Client: How does a binder grip a face of beta strands where exposed aromatic rings lie among acids, hydroxyls and backbone groups? My target is a serine/threonine protein kinase from Chloroflexota.

Target sequence: MTPTGGPSPTPLFGLPATSSASLATTTPVLNLNAPRIEFFTTDVLSVAPGDTLNLYWSTRNTTSANIYRLERGIRNQLWRVDADGSLSVPTRSSDRGTVEFLLSVGDGSQTTEQVLTIPVACPDTWFFQPAPNDCPAGPARETVLIEQPFERGRMLYVQESNLVYVLFNDGFTPSWIVLENRYNPATDAESEPSFVPPEGFYQPVRQLGFVWRGNDVVRNRLGLGIQPDANVQGFIQSANTADGDTTLYLASSDGSVLQLLPEGSQCRSSPRRSA

Starting minibinder: MSYVRVLKLFKKKDGVFIVLEIIDENGKKKARLVAKLKGRPEELKGKKPIFTLDVKRKVLEKYPETVEKAKKLVLEIAKKEKIKVKGVELEVLD

Modelled complex:
Amino acid sequence: MTPTGGPSPTPLFGLPATSSASLATTTPVLNLNAPRIEFFTTDVLSVAPGDTLNLYWSTRNTTSANIYRLERGIRNQLWRVDADGSLSVPTRSSDRGTVEFLLSVGDGSQTTEQVLTIPVACPDTWFFQPAPNDCPAGPARETVLIEQPFERGRMLYVQESNLVYVLFNDGFTPSWIVLENRYNPATDAESEPSFVPPEGFYQPVRQLGFVWRGNDVVRNRLGLGIQPDANVQGFIQSANTADGDTTLYLASSDGSVLQLLPEGSQCRSSPRRSA
Amino acid sequence: MSYVRVLKLFKKKDGVFIVLEIIDENGKKKARLVAKLKGRPEELKGKKPIFTLDVKRKVLEKYPETVEKAKKLVLEIAKKEKIKVKGVELEVLD
Repeated sequence: MTPTGGPSPTPLFGLPATSSASLATTTPVLNLNAPRIEFFTTDVLSVAPGDTLNLYWSTRNTTSANIYRLERGIRNQLWRVDADGSLSVPTRSSDRGTVEFLLSVGDGSQTTEQVLTIPVACPDTWFFQPAPNDCPAGPARETVLIEQPFERGRMLYVQESNLVYVLFNDGFTPSWIVLENRYNPATDAESEPSFVPPEGFYQPVRQLGFVWRGNDVVRNRLGLGIQPDANVQGFIQSANTADGDTTLYLASSDGSVLQLLPEGSQCRSSPRRSA
Repeated sequence: MSYVRVLKLFKKKDGVFIVLEIIDENGKKKARLVAKLKGRPEELKGKKPIFTLDVKRKVLEKYPETVEKAKKLVLEIAKKEKIKVKGVELEVLD
């Protein structure tokens, strides 16, 4: 008889022993004086990288225990602890996938061990897929984005932060910069009317134009606009990298996600998939 | 409506641990709570011990009514197991 297709049973707790090997004829006699682990557990189902978590344990026939942090199966960090208790342990902002702890008890002649594996999870979700390996620094923020492609890059105005990002694809450093928008429509011209671009090219206007006209490096590196600017409602979101630096992700009007790596080091464009 | 259930009770000469689990209205496991006696017997000098119920702040914020039910359940278990305690205090963790 095969089992029904119902949900999988809840693991370990509250269930009888295994569906096999519980028969007495093959089961070794239990040594009641041997070291035993009653439980080794945690207060979380998952942990965000860099957060602490609490371990709880109880043992029998021992006076003390050892807890190790495991990394790729290697015992890296040791806490010498009582036979029963609790311990707050850190995780690193660089932790990914899982964190593992080993509880080891014994007197040198016999050792009993149990591994506890805790998934690493991000507290927020990314606005795009596939998700980066890093966790978001916070929830995505929706904002108006004004974007214009240029001969050698693009510019984006982010309304929520009042910042103008300039992304270069000319192979020189920095690959991107950010400037505070200083355009004032009450006092500043939207464009330079005496400049007439060649056919097929566009002078940037308003916020983007003010930066472009006012910054020789920006203007010389980017060249001319190759399309008019576009207004979109999009998302921004950042991540702290393992090094503590920040990576910024911006929605693009072309449906891609722009990735701005720390300190202007690189910028990339990737197709966006809805989250 | 979410609820709390007992997963394990471990009663030893020097301690008691109660592991509880929060289950949401869809039957999904959402969190674990651990109650333990605060202080060693020698440190109590005859005073009644207190259970601490460890709870992450985010869990308390999301399931405050269920956490309160968990405190009551710990007290019910203590009475049933004849463990004389002063009460149950939350230990809120980050």

Consultant: It has to cover the rings while offering partners to polar groups that would otherwise bond with water. Every gain, loss or lack of change I describe is a computed estimate, not a measurement, and so is every structure.

Client: What happens with V19->I, in the binder's second strand?

Consultant: Predicted affinity increases, and this mutant becomes the running best. Valine has no lasting contact with the target, whereas isoleucine, one carbon larger, reaches target F39. Covering more of that ring plausibly helps. Binder F17 also gains contact with target D84, although binder D14 now brings a like charge near that acid.

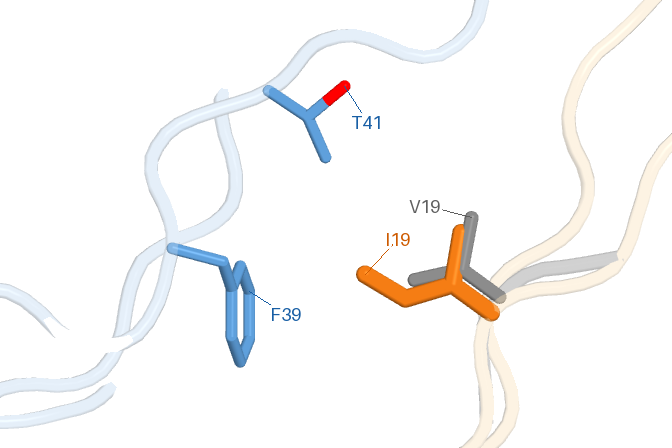
V19->I, with the old side chain gray, the new one orange, and target F39 and T41 blue. These views use one predicted model apiece and draw its polar contacts as dashes; a bond that most other predictions lack is treated as absent in the text.

Client: And D54->V, in the fourth strand?

Consultant: It is a far poorer predicted binder, so aspartate stays. Binder D54 lies against target Y56 and hydrogen-bonds to it. Valine's side chain cannot make that bond, a likely cause, though the mutant has no reliable bound arrangement to inspect.

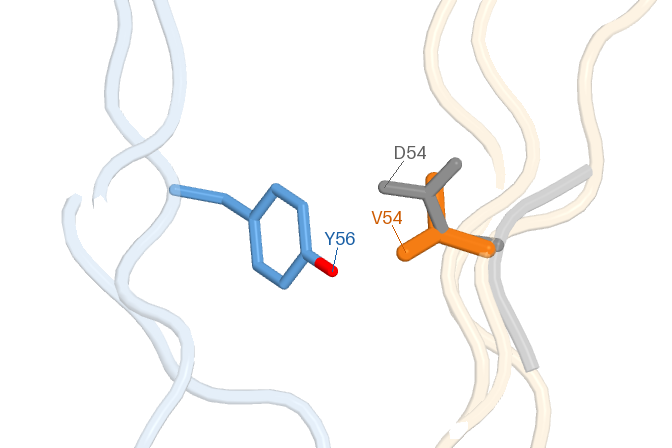
D54->V beside target Y56.

Client: What about F17->W, in the second strand?

Consultant: Predicted affinity increases greatly, and the swap joins the running best. Phenylalanine touches target F39 and D84; tryptophan rests against F39 and G85. Its broader ring may suit the surface left open by glycine's lack of a side chain. Elsewhere, binder R32 gains a hydrogen bond to the backbone of target V44.

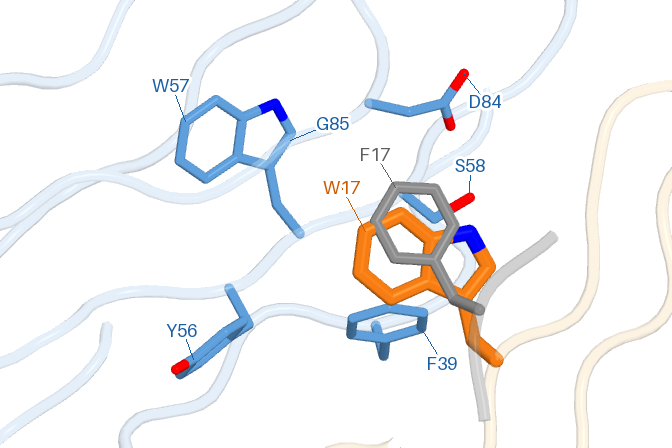
F17->W among target F39, Y56, W57, S58, D84 and G85.

Client: How does D54->V fare with that tryptophan in place?

Consultant: Again predicted affinity decreases sharply, and the running best stands. The mutant cannot be placed on the target with confidence. The gain at binder position 17 apparently cannot make up for losing aspartate's bond to target Y56.

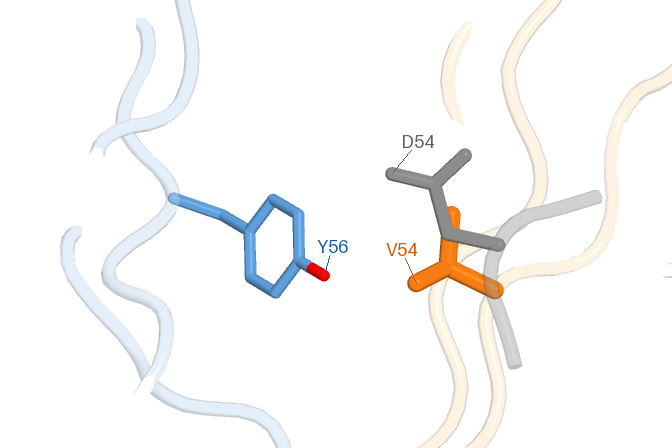
D54->V in the tryptophan-bearing binder, with target Y56.

Client: What does K29->M do, in a binder loop?

Consultant: It gives a poorer predicted binder, so lysine remains. Both side chains touch target L45, and that contact does not explain the difference. The cost may lie elsewhere: binder K11 loses its backbone hydrogen bond to target R60, and binder R32 loses its bond to the backbone of target V44.

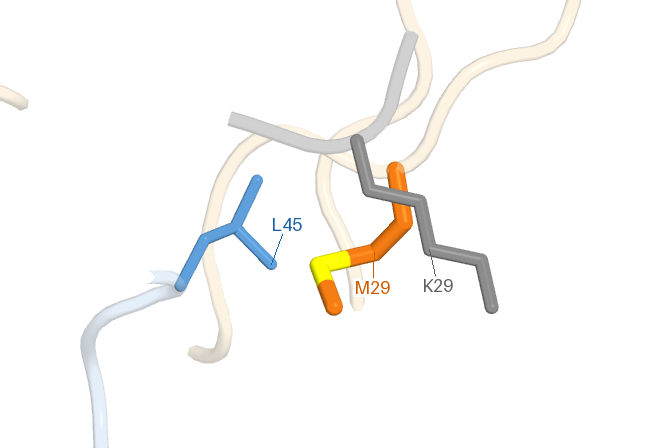
K29->M next to target L45.

Client: And R32->K, in the third strand?

Consultant: Predicted affinity decreases, and arginine is kept. Arginine hydrogen-bonds to the backbone of target T42 and V44, whereas lysine bonds to target T41 instead. Both touch target D43 and pair with it backbone to backbone. Since the charge is unchanged, the advantage probably comes from arginine's branched tip, which can bridge separate carbonyls.

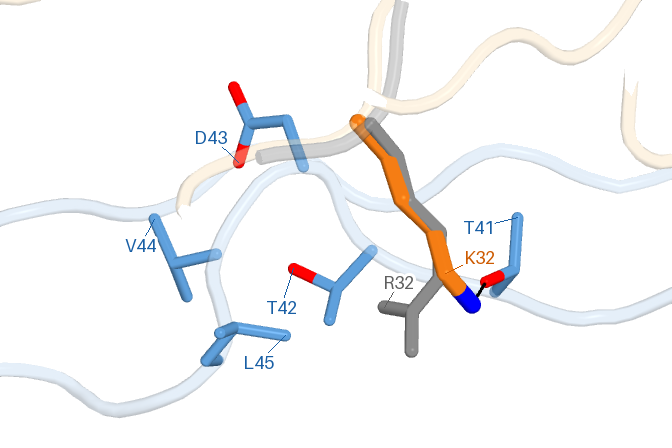
R32->K along target T41 through L45.

Client: What follows from K12->D, in the first strand?

Consultant: A large decrease in predicted affinity, so the swap is dropped. Binder K12 forms a salt bridge with target D84, hydrogen-bonds to target S58 and the T59 backbone, and leans on target R60. No dependable complex emerges for the mutant. Aspartate is presumably too short for that network and repelled by the nearby acid.

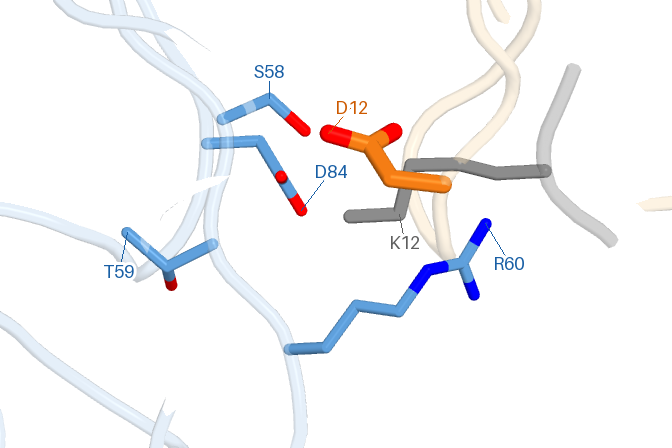
K12->D overlaid on the earlier design's pose, with target S58, T59, R60 and D84.

Client: How about F10->Y, on the same strand?

Consultant: Predicted affinity is about the same, and the running best keeps phenylalanine. Tyrosine retains the contacts with target E38 and F39 and adds S58, while the binder shifts its position. An added contact need not bring a net benefit.

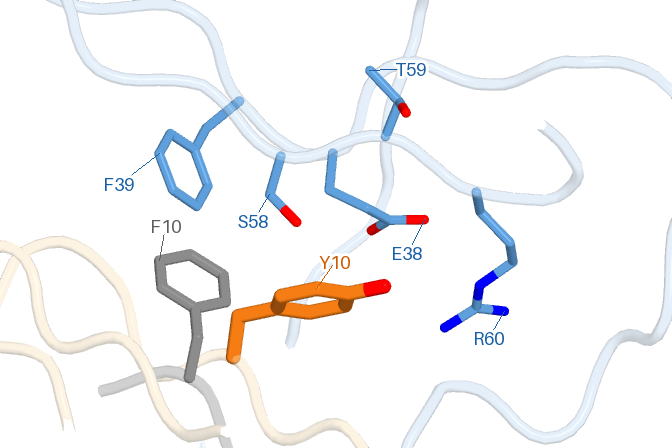
F10->Y with target E38, F39, S58, T59 and R60.

Client: And F10->P?

Consultant: That mutant is a much poorer predicted binder and is set aside. Where phenylalanine sits against target E38 and F39, proline leaves the docking uncertain. Proline lacks a backbone NH and restricts the chain's shape, so it may disrupt the binder's first strand.

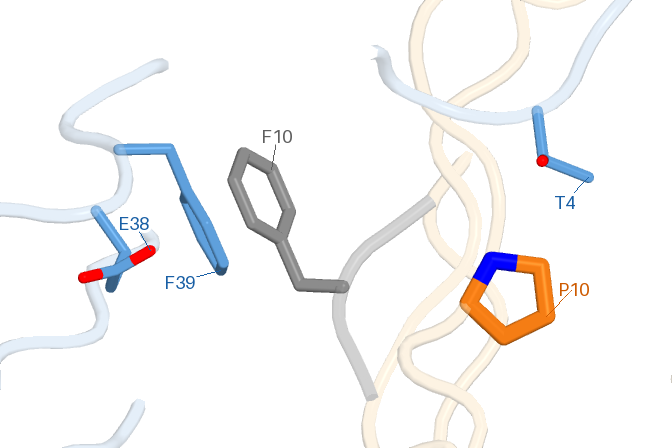
F10->P superimposed on the earlier design's pose, with target T4, E38 and F39.

Client: What does R32->N do?

Consultant: Predicted affinity decreases, leaving the running best unchanged. Asparagine keeps the contacts with target D43 and the T42 backbone and adds a hydrogen bond to target T41. Like lysine, however, it misses the backbone of target V44, suggesting that arginine's reach and shape matter. Binder K58 gains a salt bridge with target D51, while binder K11 loses its backbone bond to target R60.

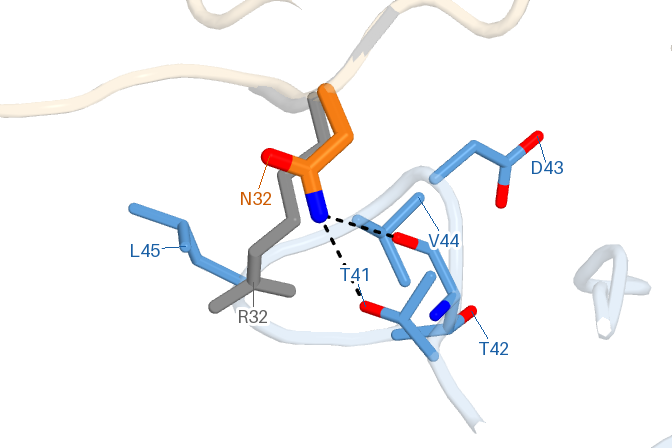
R32->N alongside target T41 through L45.

Client: What about K80->V, in the binder's second helix?

Consultant: It makes a far poorer predicted binder and is not retained. The lysine has no persistent contact with the target, and the mutant has no trustworthy placement, so contacts do not explain this. Valine's low preference for helices might unsettle the fold, but that is conjecture.

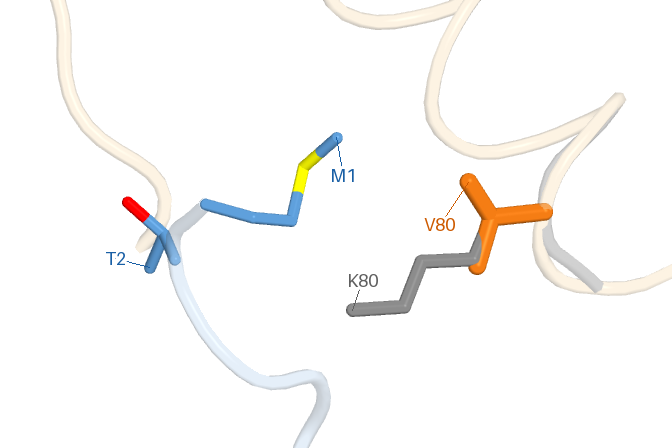
K80->V laid over the earlier design's pose, with target M1 and T2.

Client: And K56->D, in the fourth strand?

Consultant: Predicted affinity decreases steeply, so lysine stays. It lies along target D43 and V44 and donates a hydrogen bond to the backbone of target T52. The mutant's binding geometry is unresolved, but aspartate cannot donate that bond and would probably put negative charge near target D43.

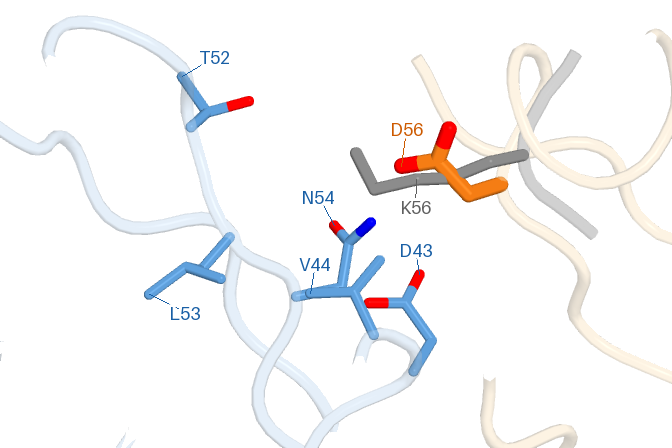
K56->D with target D43, V44, T52, L53 and N54.

Client: What happens with F10->V?

Consultant: This is a better predicted binder and becomes the running best. Valine still touches target E38 and F39. Binder K8 gains a hydrogen bond to the backbone of target E38, and binder K12 settles against target D84. Unlike tyrosine or proline, valine is both compact and well suited to strands, which may let its neighbours approach more closely.

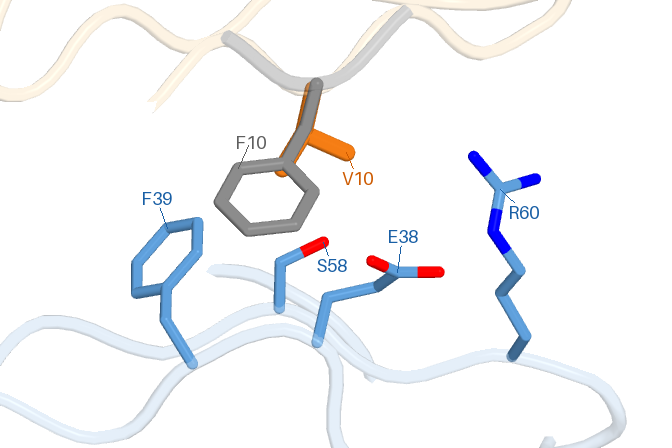
F10->V near target E38, F39, S58 and R60.

Client: And V34->A, in the third strand?

Consultant: Predicted affinity is essentially unchanged, and valine is retained. Either side chain touches target Y56. With alanine, binder W17 also reaches that ring, perhaps offsetting the lost bulk.

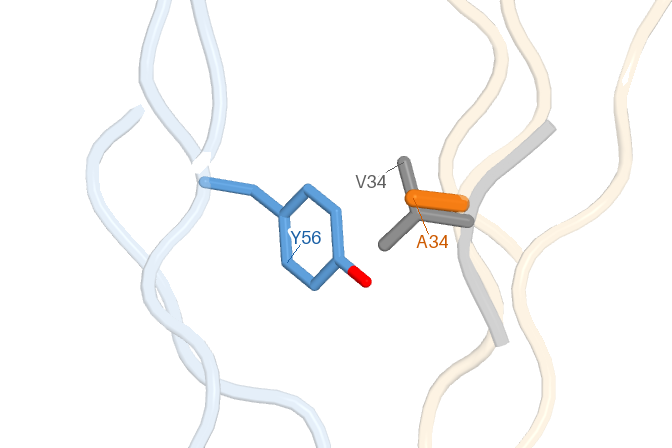
V34->A beside target Y56.

Client: Which design is best overall?

Consultant: The one carrying V19->I + F17->W + F10->V. It is a far better predicted binder than the start, with a confidently modelled interface.

Its sequence: MSYVRVLKLVKKKDGVWIILEIIDENGKKKARLVAKLKGRPEELKGKKPIFTLDVKRKVLEKYPETVEKAKKLVLEIAKKEKIKVKGVELEVLD

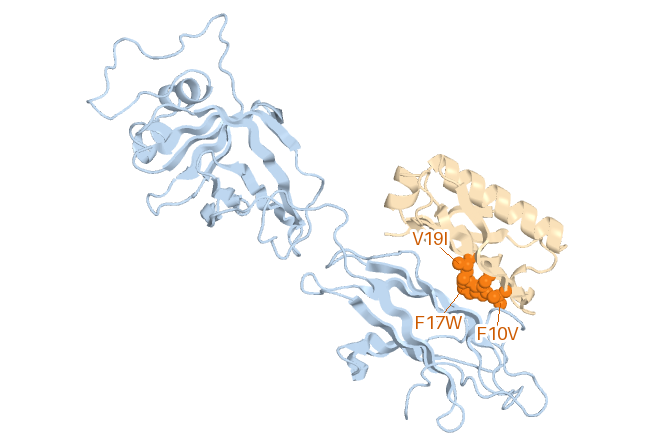
The whole final complex, target pale blue and binder pale orange, with the side chains from V19->I + F17->W + F10->V as orange spheres.

Client: So what does this target want from a binder?

Consultant: The predictions favor a fitted hydrophobic cluster around target F39: compact valine at binder position 10, broad tryptophan at 17 and isoleucine at 19. Around it they favor specific polar partners: lysine at 12 for target D84, arginine at 32 for the backbone of target T42 and V44, aspartate at 54 for target Y56, and lysine at 56 for the backbone of target T52. Binder position 34 accepts valine or alanine.

On the binder, they disfavor aspartate at 12 or 56, proline at 10, valine at 54, and lysine or asparagine at 32. They also prefer lysine to methionine at 29 and to valine at 80, so neither a hydrophobic neighbour nor a lack of target contacts makes a lysine safe to replace.